A binder at this site on 3,4-dihydroxy-2-butanone 4-phosphate synthase, from Buchnera aphidicola subsp. Schizaphis graminum, had to cover nonpolar side chains while satisfying the charged groups and exposed loop backbone around them. All structures and binding outcomes described here were computed, and none was measured.

Target sequence: MNQTLLSEFGNPIERVKKAISALQLGEGIIILDDEKRENEGDLVFSSETMTVEQMALTIRYGSGIVCLCITESKRKKLNLPMMVKHNTSTYRTGFTVTIEASKGVSTGVSAKDRLTTIKTATADDAQPSDLNRPGHVFPLRANGGGILARAGHTEAAIEIVSLAGFKPYGVICELTNKDGSMSRTPEIIKFSKSKKMKILTIKDLILYVQNKK

Starting minibinder, 69 residues: MIKKLKKLLDEFEKEIKELDGDTPKEEYKQLKNYLKTVEKNGYDEEEAENTENEVKGFIRLVKKFKKGR

Folding the sequences together gives this model.
Amino acid sequence: MNQTLLSEFGNPIERVKKAISALQLGEGIIILDDEKRENEGDLVFSSETMTVEQMALTIRYGSGIVCLCITESKRKKLNLPMMVKHNTSTYRTGFTVTIEASKGVSTGVSAKDRLTTIKTATADDAQPSDLNRPGHVFPLRANGGGILARAGHTEAAIEIVSLAGFKPYGVICELTNKDGSMSRTPEIIKFSKSKKMKILTIKDLILYVQNKK
Amino acid sequence: MIKKLKKLLDEFEKEIKELDGDTPKEEYKQLKNYLKTVEKNGYDEEEAENTENEVKGFIRLVKKFKKGR
């Protein structure tokens, strides 16, 4: 279904390539998951290139929880326990404890402060003591087997920012409508056109990765 | 705005009772302290809206943890 609705944006490989190029230019992108999974669209940015203005846009149009997708090795380096001991959520999304930069932030909830937290956490030399817990950024631990092992936005974000040549840390947030409901494919397409943000599906990315031998 | 935040805080407290982690309880305490501060000192509009939006998102997240679907 989503594959057919996105044909105006190119075929699956073209959509992935356009999104990679957009990320390389420092732009954000939109990733749709399967209609039968969460049926949501996420704004996606590289942690390295994201600007305060892009974070403000994310906060304005998103679900209110800004997530930082990280690898298992980064999670361990930062000593970030999982948010709950028994994750009974339908898709087993890997939320850790929330974080906030220990320095350089005020209340932690502004676009500037959330971006400062993300930059602090993703620095190559980041230490656990650089972060307070809890905070206003929601780290997500990715499955070590990547998007082929788990077809979720967490793994997709890490995959595509890595394909764009960045560190494997993505910033994601679910796109919402003005009334607070989750945006679905028609609204997400309208947003993509309005903001001139590239758009693809998780399935597009899976196909791309499978073909890139 | 303060009435909205109080209502959300009450809902958040109710939703986190069944979770087996410290982070939701610590988030609740942080939000409770924020509410006390803004009741005393007033609030910045953008900060309060960002906080309201985050709490709504967090409530949705907590509900997903409890459903196990």

In the starting model, binder helix 3 laid F58, L61 and F65 across a patch formed by target M83, F95 and F138. Helix 2 ran past target M83, T98 and P134.

In round 1, N50L was expected to weaken binding severely. Binder N50, in helix 3, had rested against target V109. Leucine would ordinarily suit a valine neighbour, yet the variant could not be placed reliably, so the contacts left the loss unexplained.

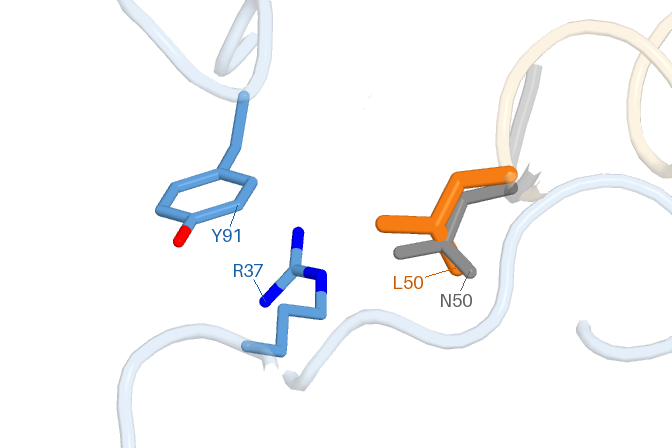
N50L with target R37 and Y91, the old binder overlaid on the new pose (old side chain gray, new orange, target residues blue). These views use one predicted model apiece and draw its polar contacts as dashes; the description keeps to bonds found in a majority of the models.

Round 2 tried F58W/G68R, and predicted binding deteriorated sharply. Binder F58 had nestled against target M83 and F138, while G68, at the end of helix 3, grazed target T88, S89 and T90. No dependable pose remained. Either larger side chain might have been responsible.

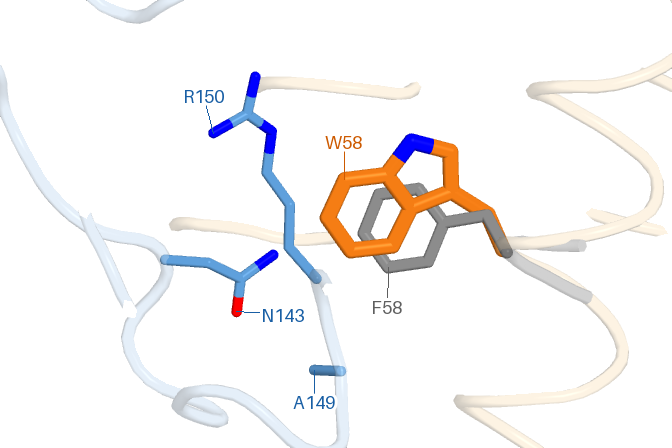
F58W with target N143, A149 and R150, the old binder overlaid on the new pose.

Introduced in round 3, G68Y/R69Q was a major setback for modelled binding. Both original residues had only skimmed the target loop around T88, and the variant had no convincing placement. An aromatic ring may have been hard to accommodate there.

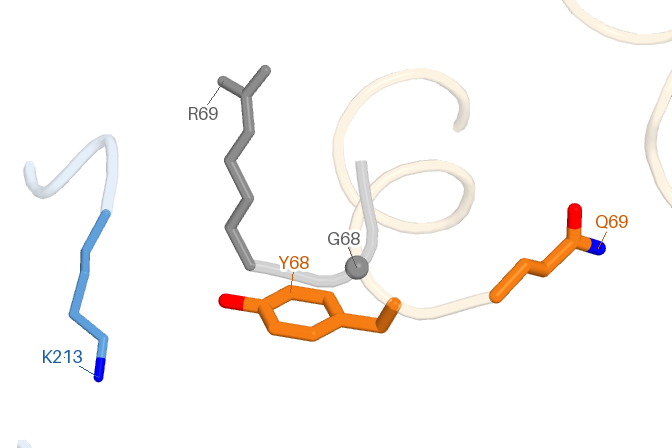
G68Y/R69Q with target K213, the old binder overlaid on the new pose.

E54N, in round 4, was expected to weaken the complex. Binder E54, in helix 3, had hydrogen-bonded to target H136 and lain against H136 and F138. Asparagine bonded to the backbone of target G64 instead, suggesting that glutamate's reach or charge mattered.

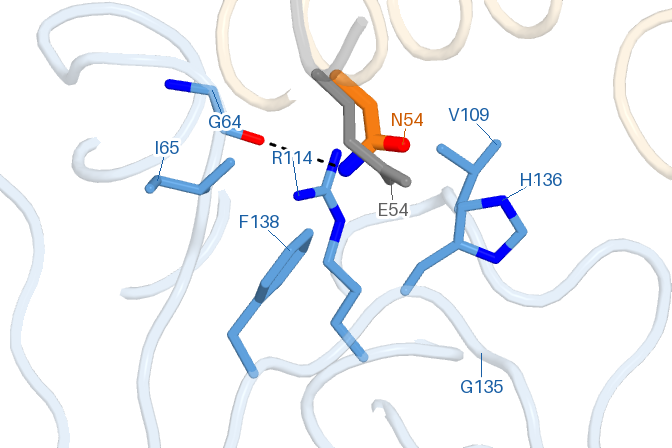
E54N with nearby target residues, including G64, R114, H136 and F138.

In round 5, R69Q alone was predicted to improve binding, and it replaced the starting design as the current lead. The binder's terminal arginine had brushed target T88, whereas glutamine made a backbone hydrogen bond to target T90. This pointed to G68Y as the likely problem in round 3.

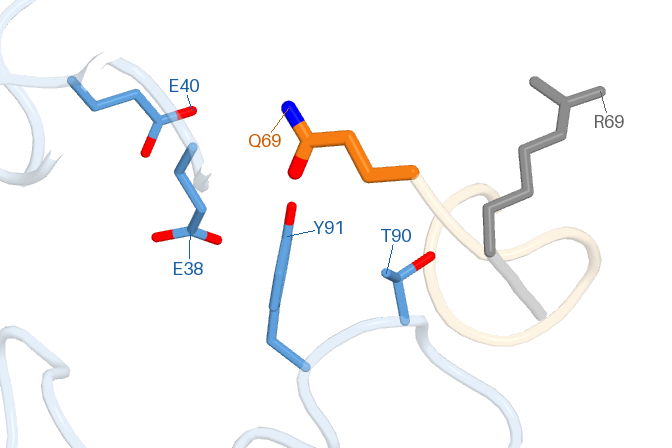
R69Q with target E38, E40, T90 and Y91, the old binder overlaid on the new pose.

With N53I in round 6, computed binding probably deteriorated, and the edit was set aside. Binder N53, in helix 3, had hydrogen-bonded to the backbone of target I59 and G62. An isoleucine side chain cannot make such bonds, and this one offered only glancing contact in return.

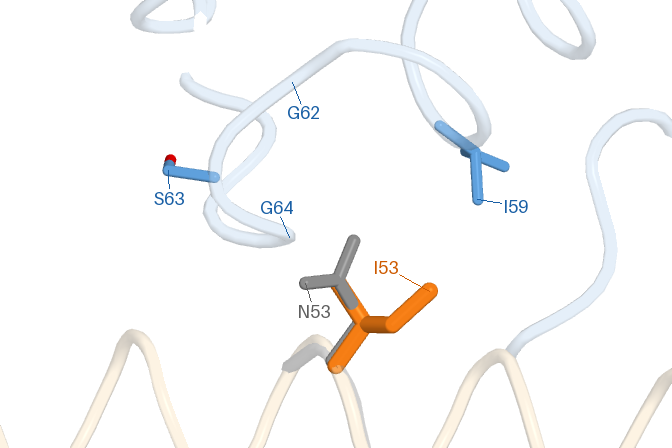
N53I with target I59, G62, S63 and G64.

Round 7's E27N/N53I was a large predicted improvement and became the current lead. In binder helix 2, N27 kept glutamate's hydrogen bond to target T98 and added one to the backbone of target G135, while I53 again made little contact. Elsewhere, binder E54 gained a salt bridge to target R114, and binder Q30 a hydrogen bond to target E100. Since N53I alone had probably hurt, the gain seemed to depend on E27N, whose short, neutral amide may have fitted this loop better.

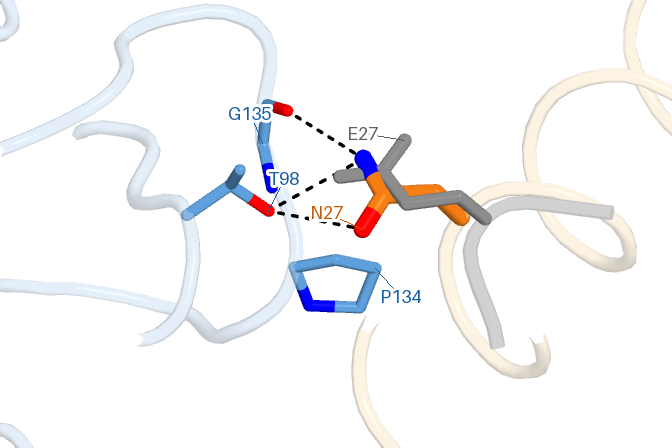
E27N with target T98, P134 and G135.

F58M, in round 8, was expected to leave the complex about as stable and was not kept. Methionine held the contact with target F138 but lost target M83. Binder R60 gained a salt bridge to target E174 as binder E54 lost its own to target R114, so the changes may have cancelled.

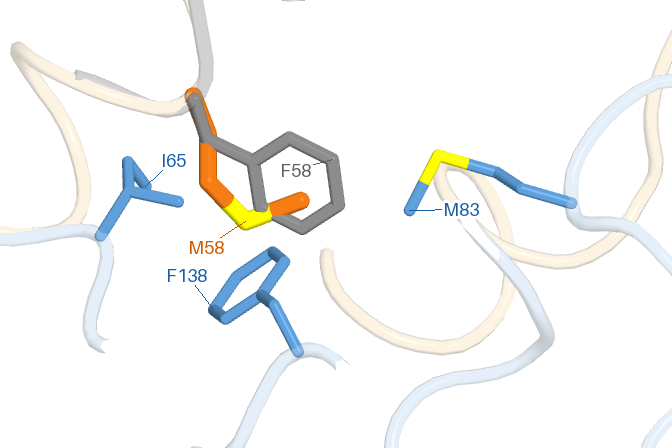
F58M with target I65, M83 and F138.

In round 9, D20Q/N27T was predicted to weaken binding. In the binder's loop, Q20 preserved aspartate's backbone pairing with target K85. Binder T27, however, lost the hydrogen bonds to target T98 and G135. The shorter, branched threonine was the likelier cause, although neither edit was tested alone.

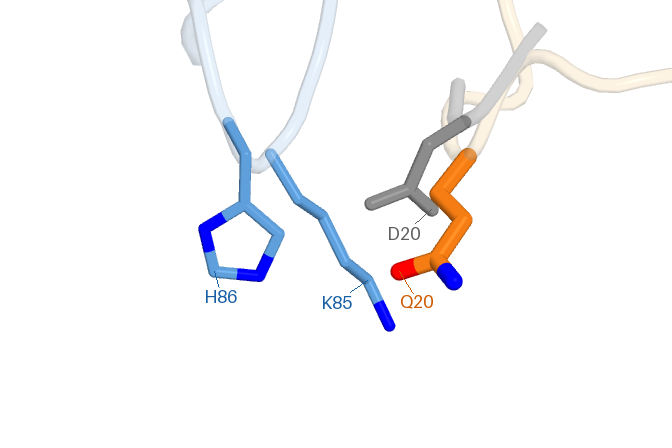
D20Q with target K85 and H86.

Round 10 tried K4E, and modelled binding held steady against the current lead. Neither residue at this helix 1 position made lasting contact with the target, which plausibly explained why reversing the charge mattered little. K4 stayed.

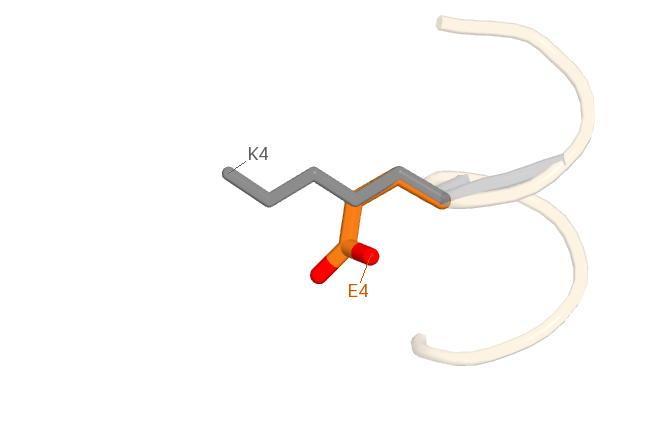
K4E, with no target residue close enough to be drawn.

Introduced in round 11, F65N was a severe setback for predicted binding. The ring of binder F65 had lain against target M83, V84, N87 and F95, and without it no reliable pose emerged. A small polar amide presumably could not cover this largely nonpolar surface.

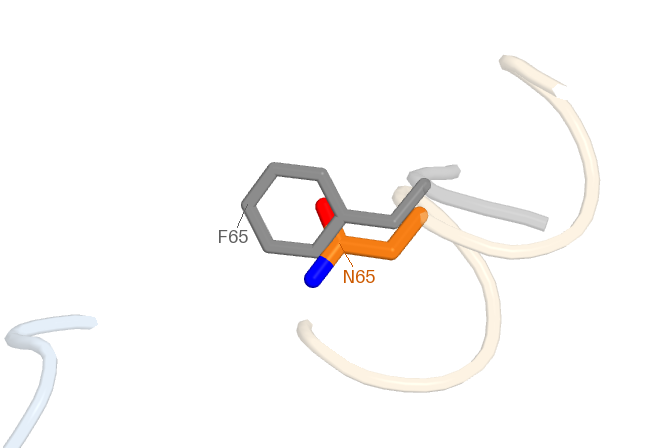
F65N, the old binder overlaid on the new pose, with no target residue close enough to be drawn.

I53L, in round 12, was expected to strengthen the complex slightly and was carried forward. Like isoleucine, leucine only brushed target I59, S63 and G64, so local contacts did not explain the gain. Farther away, binder T23 and Q30 gained hydrogen bonds to the target backbone, while binder N27 lost its bond to target G135.

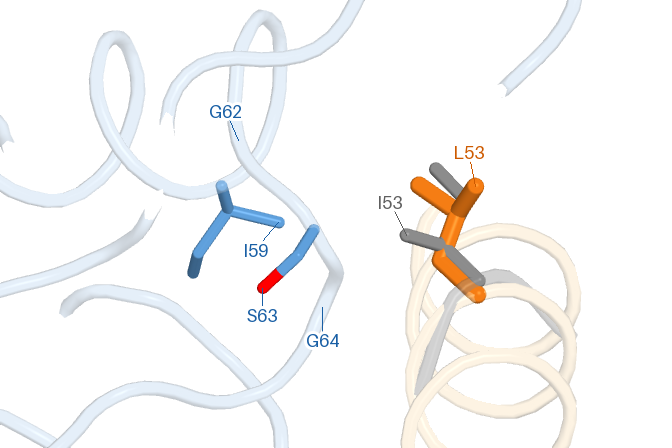
I53L with target I59, G62, S63 and G64.

In round 13, L53I/G68Q was predicted to leave binding much as it was, and the current lead stood. Binder Q68 lay against target R92 and hydrogen-bonded to it, where glycine had merely grazed target T88. Binder I53 remained in loose contact. Giving up leucine may have offset a small benefit from glutamine.

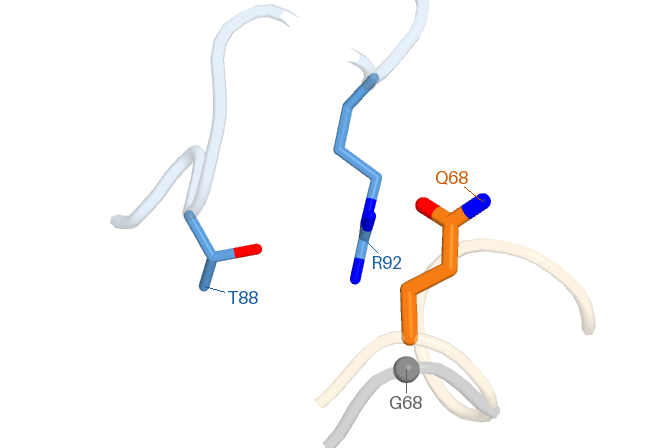
G68Q with target T88 and R92.

With Q30M in round 14, computed binding held steady, and the edit was not adopted. Binder Q30, in helix 2, had hydrogen-bonded to target E100 and the backbone of P134. Methionine instead stretched across target P134, G135 and H136, apparently an even trade of polar bonds for packing.

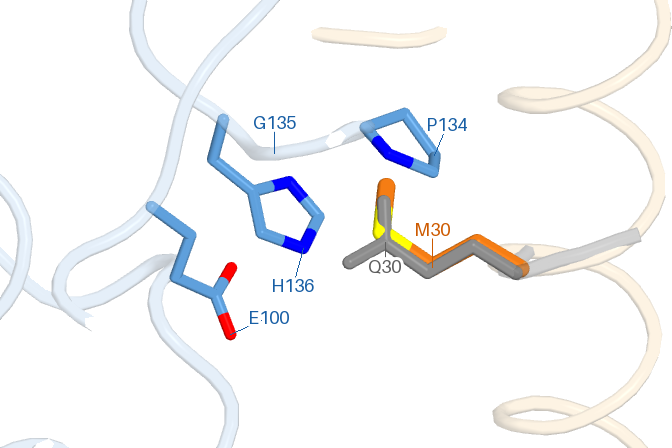
Q30M with target E100, P134, G135 and H136.

Round 15's T23A/E26A/Q30M was an improvement for predicted binding and became the current lead. Along binder helix 2, A23 touched target M83 in place of threonine's hydrogen bond to its backbone, A26 kept the contact with target P134, and M30 again covered target P134 to H136. Binder K64 also regained a salt bridge to target E174. As Q30M alone had been neutral, one or both alanines appeared necessary, perhaps by sparing polar groups from burial against nonpolar ones.

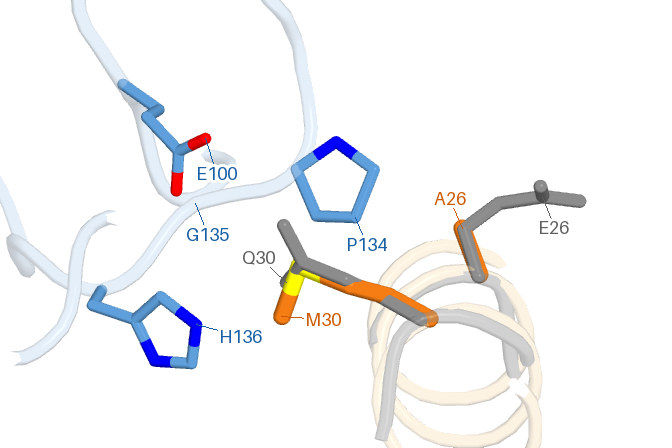
Q30M and E26A with target E100, P134, G135 and H136.

G68Q, in round 16, was expected to strengthen the complex slightly and was kept. Glycine's backbone hydrogen bond to target T88 gave way to backbone and side-chain bonds with target R92, along with packing against it. A flexible, neutral amide plausibly suited that arginine better than a bulky ring or another positive charge would.

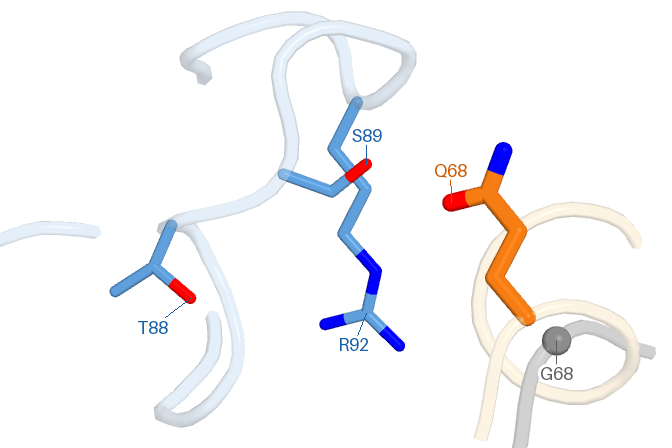
G68Q with target T88, S89 and R92.

The best design overall carried T23A/E26A/N27 in helix 2, the last from the E27N edit, together with Q30M/N53L/G68Q/R69Q. It was predicted to bind far better than the start, through a confidently modelled interface.

Final sequence: MIKKLKKLLDEFEKEIKELDGDAPKANYKMLKNYLKTVEKNGYDEEEAENTELEVKGFIRLVKKFKKQQ

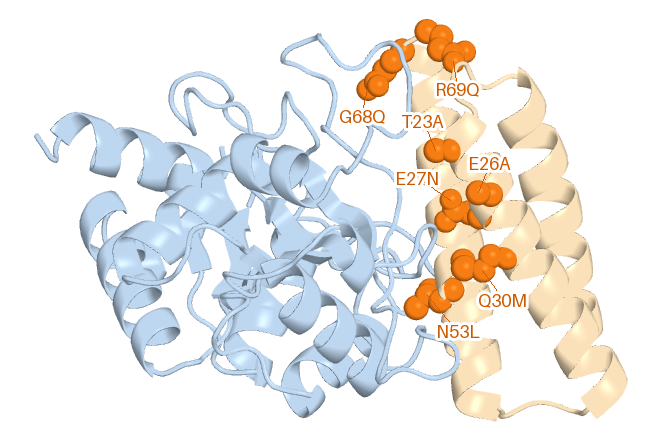
The final complex, with the target pale blue, the binder pale orange and side chains that differ from the start as orange spheres.

For this target, the predictions favored a nonpolar centre on binder helix 3, with F58, L61 and F65 covering target M83, F95 and F138. Position 65 appeared to need a large hydrophobic side chain, while 58 tolerated methionine. Complementary charges flanked this centre: binder E54 met target R114 and H136, and binder K64, which was never varied, met target E38, E40 and E174.

On binder helix 2, they favored asparagine at 27 to bond with target T98, and alanines at 23 and 26 combined with methionine at 30. Glutamine suited binder positions 68 and 69, and leucine narrowly beat isoleucine at 53. They argued against asparagine at 54 or 65, leucine at 50 and probably tyrosine at 68. F58W/G68R and D20Q/N27T were also disfavored, though only as pairs.